The starting design is a 63-residue minibinder that lays one strand along the edge of a target sheet and rests its helix on the neighbouring, largely hydrophobic surface. The target is a DUF4252 domain-containing protein from Bacteroidales.

Target sequence: MKYKVLILYCLLQIISMSALAQDHLNIKSIFDKYGKQEGSVLVQLSSDILSQGSNITFYKSLIMNNDVAKERDVLNLLKLDIDKNVIVSEVKKNGKVESGTYYVGKDKSGKTGEYILYKNKPDKITIVYLKGNFPPARLDSELKKLKDLFIYVNDKRLKIQ

Starting design: MDYYFILIKGPKFSELILIDEDGKEKYLTVKLYNSNSPETVDEMLDVFEKNFDKVLSLFLGED

Predicted complex (target, then binder):
């Protein structure tokens, strides 16, 4: 069995702060609407679990089932967040976005960048929201650091409640 | 400080939460909506690990 475990120490009011982190973006409605549907997987990682290996301080992802209506709705909502913002990378086929990575500004602190990642495959849509204190040009290296992270729950045992 | 996994199983979902001993902070949350969702912590950790690797690979161009 292979575990990635991060040791994390944080006294934040995480639920409130996490909701505020994306409340001004239409991506929140995508997570809320499609995150509760059959076949969806939501993952969220808080700042302190991420900080040991990456400058990414918040991660939230959704993999959801794809169909024409869902794809259209998701892209219409994402356009509201990504329109007139910085495209880090984008691939289109037949005028339709197949994948994209977007810098969508800084959060309310003015220090932490916000990113939206989108991938459309025939069977699945994948959407990622990231926060971190780094310029857009470093996003790929920060993602590589995340992929290499090991999550450690200290020497103490894991408990199930 | 001890950390706990909490598994919440409903008819349409399973949710795994990693929290500290005081229950004040959630460090990791994995939620799978599926009528046939996992029933154990180890199964949900597998969901997290496979999902996280798959998502990052998609955006790093690894398939």
């Amino acid at each position: 069995m292979k575990y990635k475990v991060l040791i994390l120490y944080c006294l934040l009011q995480i639920i409130s702060m996490s909701a505020l982190a994306q409340d001004h973006l239409n991506i929140k409605s995508i997570f809320d609407k499609y995150g509760k549907q059959e076949g969806s997987v939501l993952v969220q990682l808080s700042s302190d679990i991420l900080s040991q290996g990456s400058n990414i301080t918040f991660y939230k992802s959704l993999i959801m089932n794809n169909d024409v209506a869902k794809e259209r709705d998701v892209l219409n909502l994402l356009k509201l967040d990504i329109d007139k913002n910085v495209i880090v990378s984008e691939v289109k086929k037949n005028g339709k976005v197949e994948s994209g990575t977007y810098y969508v500004g800084k959060d309310k602190s003015g220090k932490t960048g916000e990113y939206i990642l989108y991938k459309n495959k025939p069977d699945k849509i994948t959407i990622v929201y990231l926060k971190g204190n780094f310029p857009p040009a470093r996003l790929d290296s920060e993602l590589k650091k995340l992929k290499d992270l090991f999550i450690y729950v200290n020497d103490k045992r894991l408990k199930i409640q | 400080m001890d950390y706990y996994f909490i598994l919440i199983k409903g008819p349409k979902f399973s949710e795994l939460i990693l929290i500290d001993e005081d229950g004040k902070e959630k460090y990791l949350t994995v939620k799978l909506y599926n009528s046939n969702s996992p029933e154990t912590v180890d199964e949900m950790l597998d969901v997290f690990e496979k999902n996280f690797d798959k998502v990052l690979s998609l955006f790093l161009g690894e398939d």

Every structure and binding effect described here comes from computation, and none is a laboratory measurement.

The binder's third strand, from Tyr27 to Tyr33, forms backbone hydrogen bonds with target Ser46, Gln44, Leu42, Ser40 and Gly39. On the binder's helix, Phe48 covers target Val43, Leu45 and Ile151, while Phe52 meets target Leu45, Tyr59 and Leu146. Binder Phe59 lies against target Leu117, Tyr118, Lys119, Thr126 and Val128, and binder Asp53, Ser57 and Glu62 gather around target Lys147.

Each variant is made from, and compared with, the best design so far, called the incumbent. Mutated residues always belong to the binder, and the partners they contact belong to the target.

What happens when Tyr4Phe, Glu25Pro and Phe48Ile are made together? Predicted binding is greatly reduced. Proline removes a loop charge that sat near the like-charged target Asp48, and Phe4 only grazes Ile160. Ile48, however, gives up the Val43, Leu45 and Ile151 contacts for Phe150, and the binder moves on the target. Losing the ring plausibly outweighs any electrostatic relief.

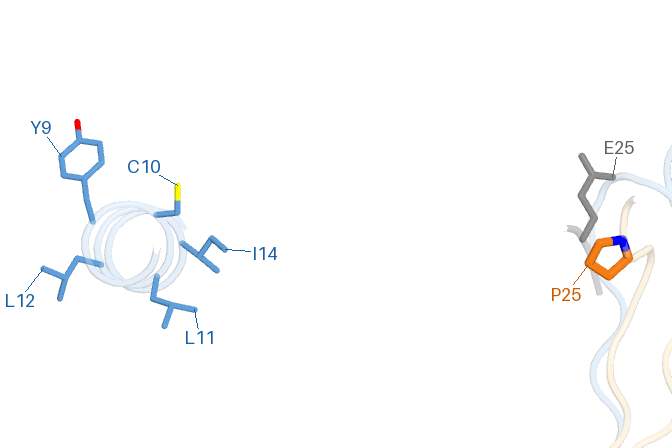
Glu25Pro is shown with target Tyr9, Cys10, Leu11, Leu12 and Ile14, with the old side chain gray, the new one orange and target residues blue. Only one of the repeated predictions is pictured each time, with dashes for its possible hydrogen bonds; the discussion ignores those that don't recur across predictions.

How does the pairing strand respond to Lys31Ile and Tyr33Gln? The variant ranks worse. Ile31 keeps its backbone bond to Leu42 and adds contact with Lys36. Gln33 moves from Gly35 and Lys36 toward Gln37 and Glu38, losing the backbone bonds to Gly39 and Ser40, which suggests that the end of the pairing frays.

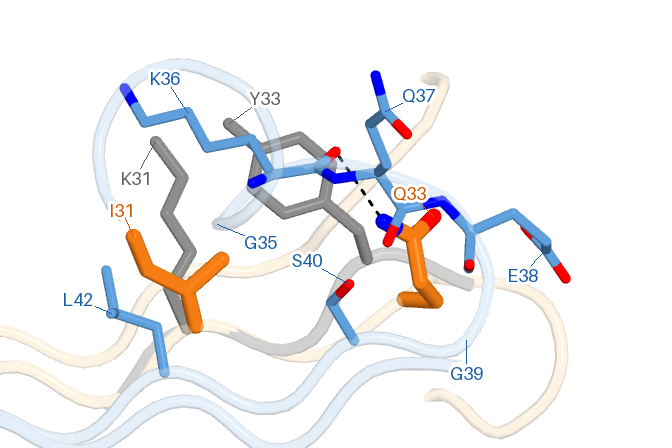
Tyr33Gln and Lys31Ile appear beside target Gly35 through Ser40 and Leu42.

What about Leu18Asn, Ser57Asn and Leu58Phe? This variant is less likely to bind, by the model. Asn57 preserves the hydrogen bond to Lys147, and Phe58 meets the same partners as leucine. On the second strand, polar Asn18 lets go of Val153, a possible source of the loss.

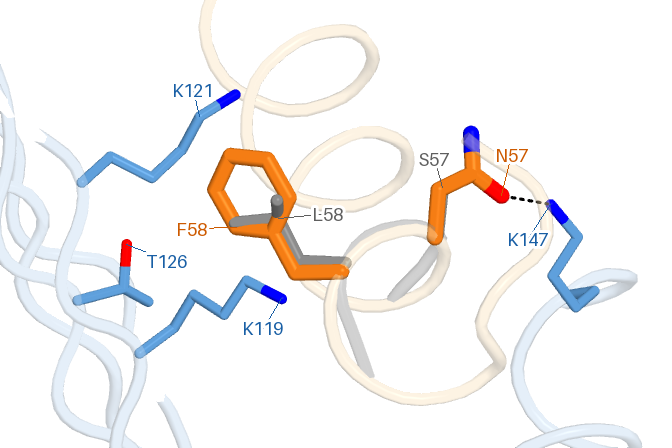
Leu58Phe and Ser57Asn are drawn with target Lys119, Lys121, Thr126 and Lys147.

What do Asp53Asn and Leu58Ile do to the helix? The pair is predicted to be advantageous, and it gives a new incumbent. Asn53 surrenders the salt bridge to Lys147, and Ile58 keeps Lys119 and Thr126 but leaves Lys121. Binder Phe52 gains target Leu149, yet the contacts offer little explanation for the improvement.

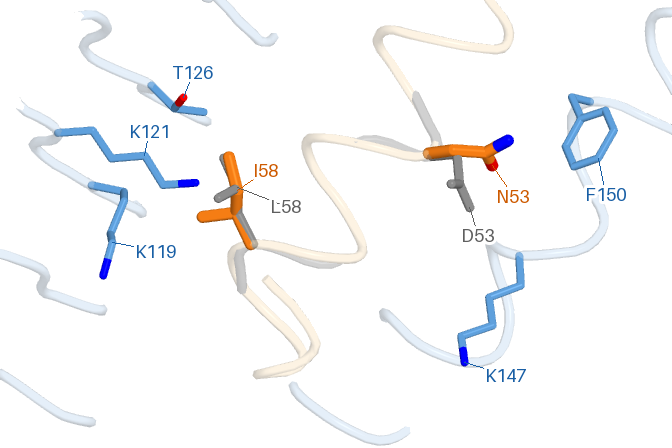
Leu58Ile and Asp53Asn are shown with target Lys119, Lys121, Thr126, Lys147 and Phe150.

How do Leu45Val and Leu56Tyr fare? They rank far worse. Val45 reaches Arg157, where leucine had no lasting partner, while Tyr56 trades Leu146 for Lys144. Binder Phe52 and Val55 also lose contacts, so the bulky tyrosine may keep the helix from settling onto the hydrophobic surface.

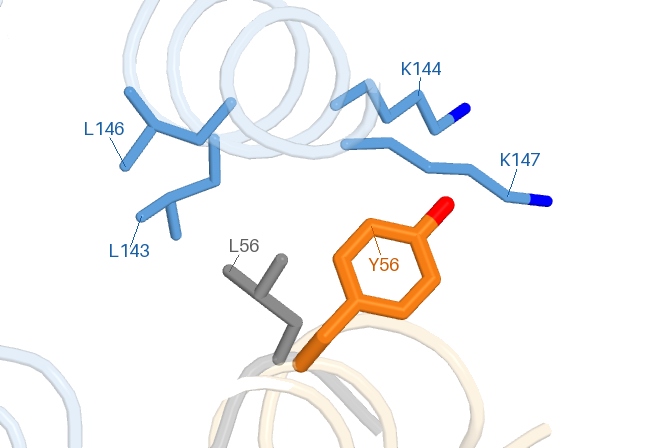
Leu56Tyr sits among target Leu143, Lys144, Leu146 and Lys147.

Where do Phe5Gln, Leu45Ile and Glu49Thr leave the design? Predicted binding is reduced. Gln5, on the first strand, exchanges nonpolar contact with Val153 for a hydrogen bond to Asn154. Ile45 finds Val153 and Leu158, and position 49 moves from Phe150 to Ile160. These gains along the target's tail apparently fail to repay what the old side chains supplied.

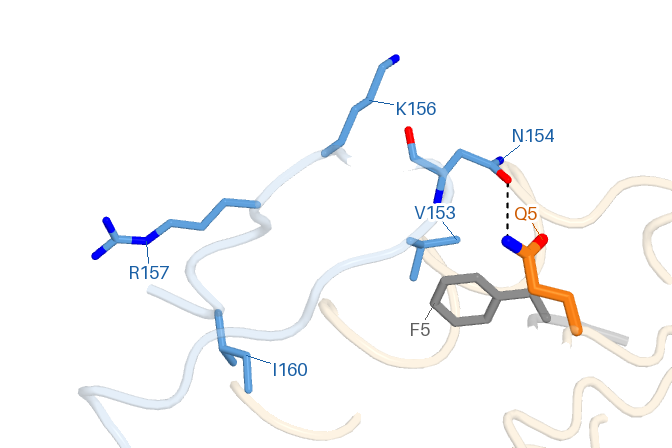
Phe5Gln is drawn with target Val153, Asn154, Lys156, Arg157 and Ile160.

What follows from Phe5Tyr, Leu18Phe, Tyr33Ile and Phe52Tyr? The combination is predicted to be severely damaging. Phe18 takes over Val153 from position 5, and Tyr52 hydrogen-bonds to the backbone of Leu146. But Ile33 loses the pairing with Gly39 and Ser40, binder Tyr27 loses its bond to Ser46, and the binder sits differently. Loosening both ends of the strand is a likely cost.

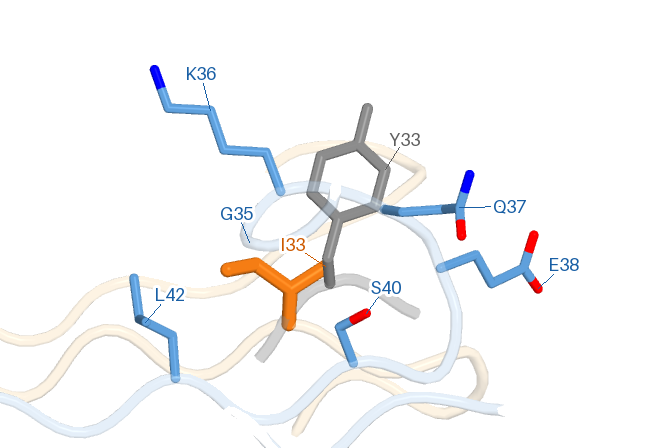
Tyr33Ile is shown with target Gly35 through Glu38, Ser40 and Leu42, with the old binder superposed on the new pose.

And if the mutations are Leu18Tyr, Lys31Asp, Phe52Tyr and Asp63Ser? The variant ranks worse. Tyr18 reaches Lys156, Asp31 keeps its backbone pairing, and Tyr52 retains the ring's contacts while adding the bond to Leu146. Ser63 forfeits a salt bridge with Lys121, which may matter, although no single mutation can be blamed.

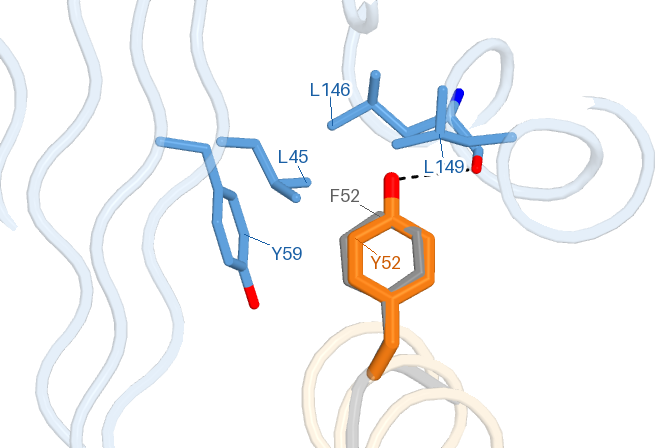
Phe52Tyr appears with target Leu45, Tyr59, Leu146 and Leu149.

How does the interface take Tyr33Ser and Ile58Gln? By the model, binding becomes less likely. Ser33 preserves the strand pairing and bonds to the backbone of Gly35, while Gln58 adds hydrogen bonds to Lys119 and Thr126. Binder Phe59 loses Val128, however. Polar groups must shed water to form such bonds, so they may be poor replacements for nonpolar bulk here.

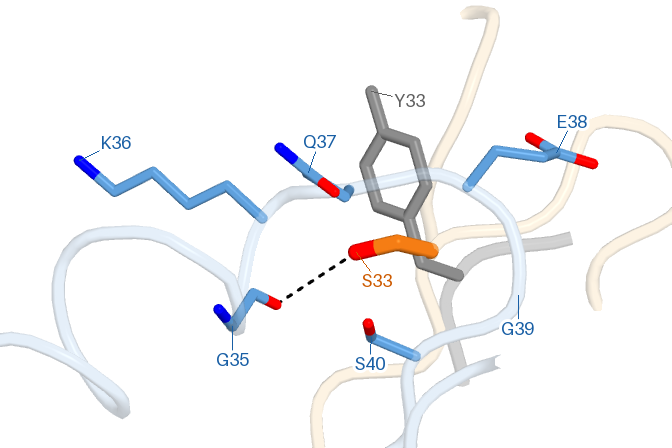
Tyr33Ser is drawn beside target Gly35 through Ser40.

What is the effect of Phe48Thr, Leu56Ala and Asp63Tyr? Predicted binding falls sharply. Thr48 meets only Ile151, abandoning Val43, Leu45 and Phe150. Ala56 keeps its partners but has less surface to offer them, and Tyr63 cannot form the Lys121 salt bridge. Shrinking both helix residues probably leaves the interface underfilled.

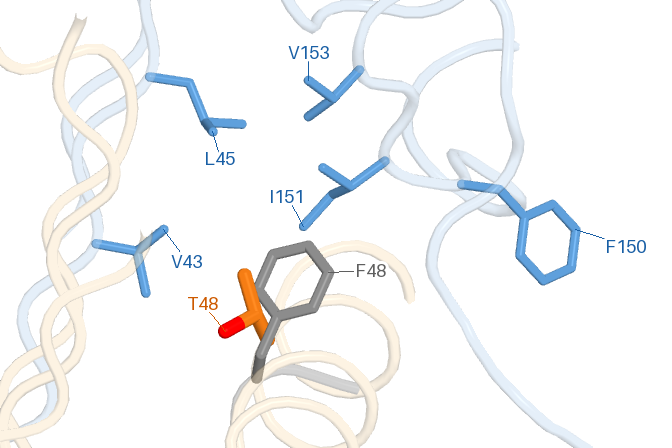
Phe48Thr is shown with target Val43, Leu45, Phe150, Ile151 and Val153.

What comes of Phe5Leu, Phe48His, Phe52Ile and Glu62Val? This variant ranks far worse. Leu5 swaps Val153 for Leu158, and Val62 drops the salt bridge to Lys147. His48 merely brushes Val43 and Leu45, Ile52 loses Leu45 and Leu149, and the binder is displaced. Target Leu45 seems to need covering by large, nonpolar rings.

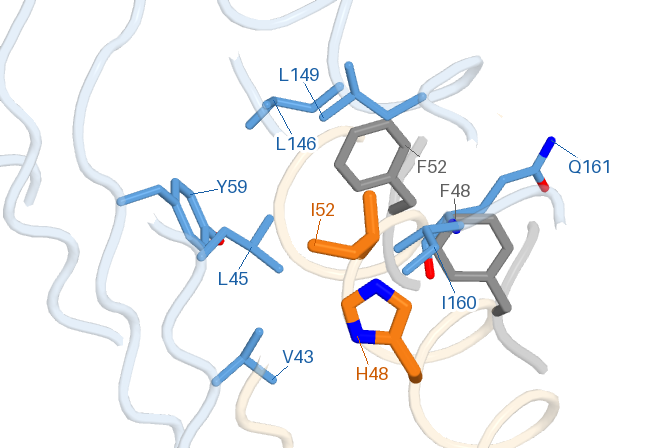
Phe52Ile and Phe48His appear with target Val43, Leu45, Tyr59, Leu146, Leu149, Ile160 and Gln161.

How do Val30Leu, Asp42Tyr and Glu49Gln compare with the incumbent? They are predicted to be highly damaging. Leu30 touches the target strand as lightly as valine did, position 42 stays out of contact, and position 49 switches from Phe150 to Ile160. Binder Ser35 loses its hydrogen bonds to Glu38, but the contacts do not account for so large a drop.

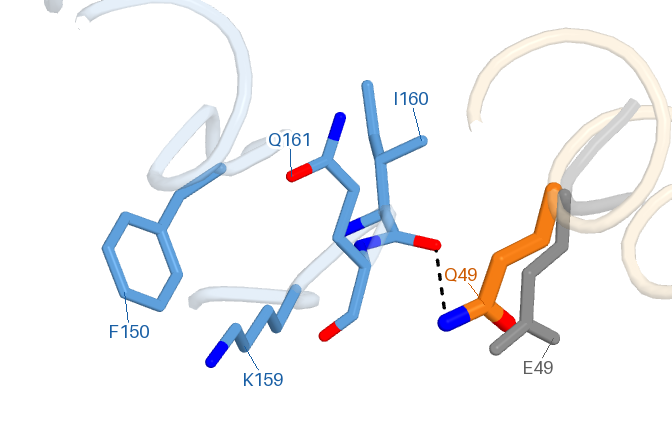
Glu49Gln is drawn with target Phe150, Lys159, Ile160 and Gln161.

What results from Phe5Met, Thr29Phe, Phe52Ile and Asn53Leu? The variant is much less likely to bind, by the model. Phe29 leans on Gln44, and Leu53 gains Lys147, Phe150 and Ile151. Met5 loses Val153, and Ile52 leaves Leu45, Leu146 and Leu149. Added contact nearby evidently does not compensate, and position 52 again seems to favor a ring.

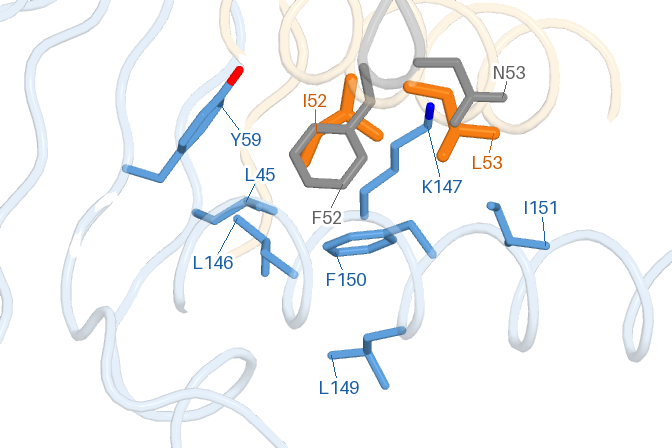
Phe52Ile and Asn53Leu are shown with target Leu45, Tyr59, Leu146, Lys147 and Leu149 through Ile151.

How are Leu18Phe and Phe59Val received? Predicted binding is reduced. Phe18 firms up a faint contact with Ile49, but Val59 holds only Leu117, releasing Tyr118, Lys119, Thr126 and Val128. Valine is probably too short to span this part of the target's sheet.

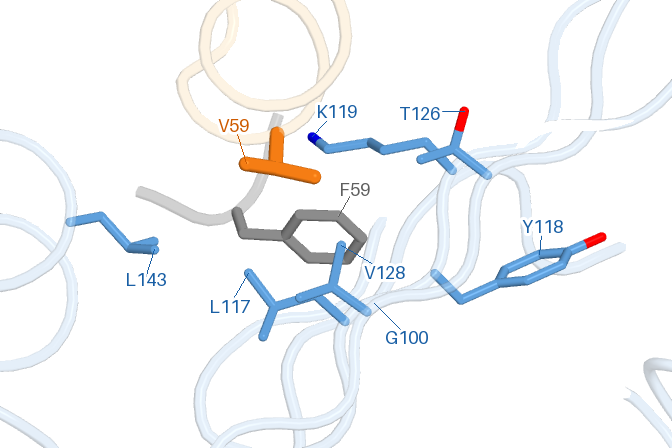
Phe59Val appears with target Gly100, Leu117, Tyr118, Lys119, Thr126, Val128 and Leu143.

What if Phe5Trp, Lys54Phe and Leu60Trp all bring in large rings? The variant ranks worse. Trp5 moves from Val153 to Leu158, Phe54 rests against Ile63 and Lys121, and Trp60 keeps most of leucine's partners but not Asp140. Binder Val55 and Phe59 both lose Thr126, hinting that the extra bulk unseats the helix.

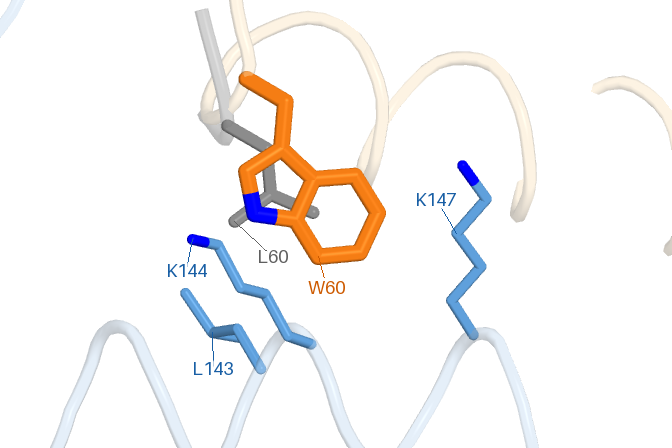
Leu60Trp is drawn with target Leu143, Lys144 and Lys147, with the old binder overlaid on the new pose.

What does the model make of Phe5Tyr, Tyr27Leu and Leu45Asn? It predicts heavy damage to binding. Tyr5 leaves Val153 for Ile160 and Gln161, Leu27 keeps the backbone bond to Ser46 but loses Ile49, and Asn45 only skims Asn154. Reduced hydrophobic cover may contribute, and asparagine may also weaken the binder's own helix.

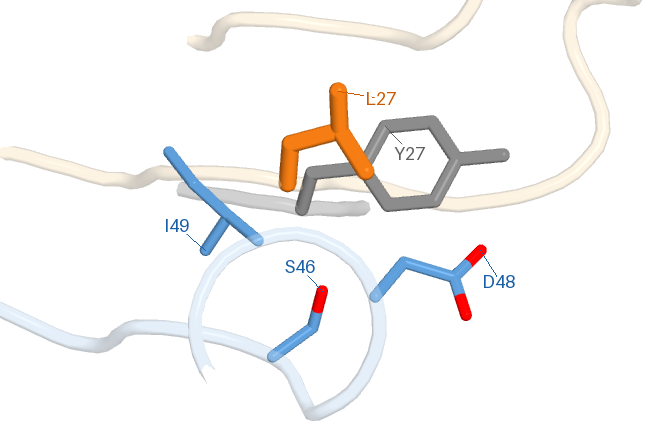
Tyr27Leu is shown beside target Ser46, Asp48 and Ile49.

Where do Tyr3Lys, Thr29Ser and Val55Ala lead? Predicted binding is improved, and all three pass into the new incumbent. Lys3 gives up contact with Lys156, and Ser29 keeps the backbone bond to Gln44. Ala55 lightly touches Tyr59, Ile63, Thr126 and Val128, where valine pressed on Ile63 and Thr126. Binder Asn51 now reaches Ile63, so the smaller residue may let the helix settle closer.

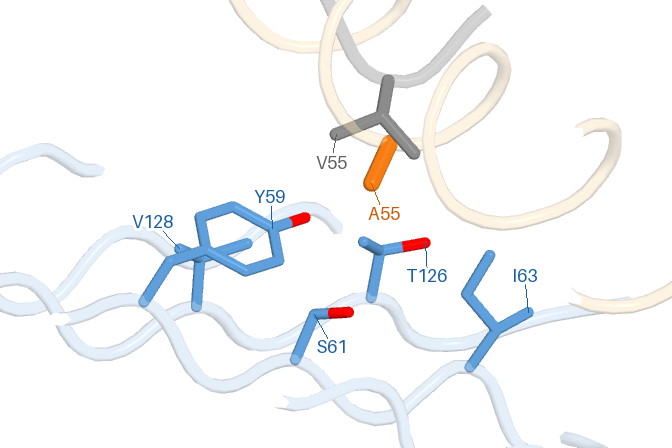
Val55Ala appears with target Tyr59, Ser61, Ile63, Thr126 and Val128.

What do Glu49Lys, Phe52Tyr, Ser57Asn and Glu62Leu bring? The variant ranks better and becomes the incumbent. Where glutamate had no lasting partner, Lys49 lies along Lys159 and Ile160 and bonds to the Lys159 backbone. Tyr52 adds Ile160 and the backbone bond to Leu146, while Asn57 still bonds to Lys147 and Leu62 gives up that salt bridge. Securing the target's tail is a plausible gain, but Tyr52 and Asn57 also appeared in poorer variants, and credit cannot be assigned singly.

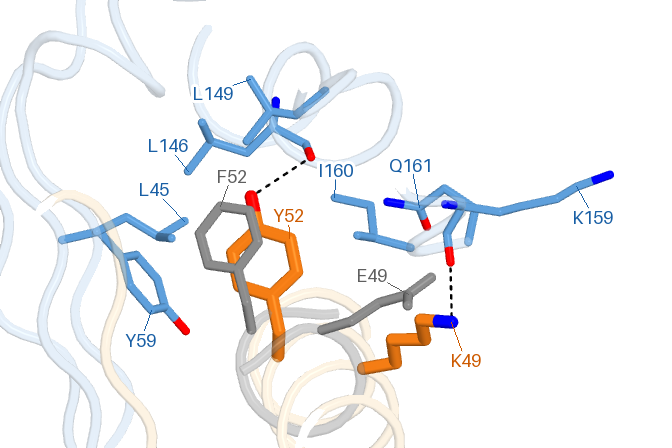
Phe52Tyr and Glu49Lys are drawn with target Leu45, Tyr59, Leu146, Leu149 and Lys159 through Gln161.

How much do Asp2Asn and Tyr27Phe matter? They are predicted to be tolerated, with binding essentially unchanged, so the incumbent stays. Position 2 still just grazes Asn154, and Phe27 keeps Ser46, Asp48 and Ile49, suggesting that the tyrosine hydroxyl contributes little.

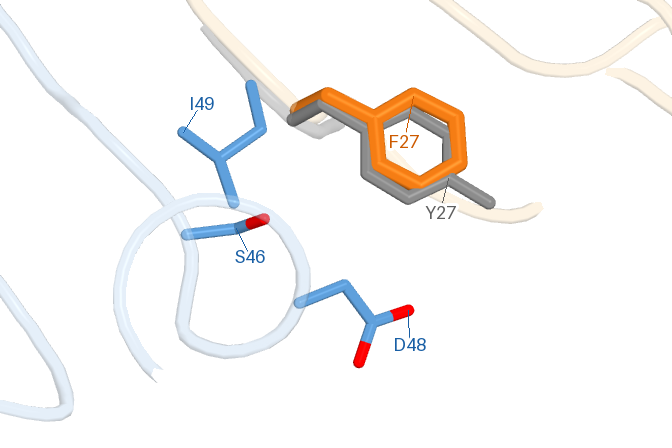
Tyr27Phe is shown with target Ser46, Asp48 and Ile49.

The best design therefore carries Tyr3Lys, Thr29Ser, Glu49Lys, Phe52Tyr, Asp53Asn, Val55Ala, Ser57Asn, Leu58Ile and Glu62Leu. It ranks far better than the start, and its interface is predicted with confidence.

Final design: MDKYFILIKGPKFSELILIDEDGKEKYLSVKLYNSNSPETVDEMLDVFKKNYNKALNIFLGLD

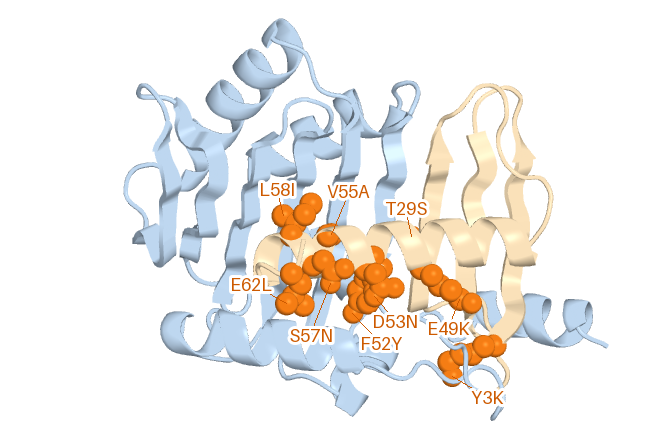
The final complex has the target in pale blue and the binder in pale orange, with side chains that differ from the start as orange spheres.

What, then, does this target want? The predictions favor an unbroken backbone pairing with target residues 39 to 46, flanked by aromatics at binder positions 27 and 33. On the binder's helix they favor Phe48 and an aromatic at 52 over target Leu45, Phe59 against the target's sheet, and leucines at 56 and 60 beside target Leu146 and Leu143. The best design also has a small residue at 55, isoleucine at 58, and Lys49 and Tyr52 bonding to the target's backbone.

Since the mutations came in groups, these preferences remain inferences. The predictions argue against shrinking the aromatic anchors, adding bulk at binder positions 56 and 60, or replacing binder Phe5 and Leu45 near the target's tail. The salt bridges to target Lys147 appear dispensable, and extra hydrogen bonds seem a poor trade when they cost hydrophobic fit.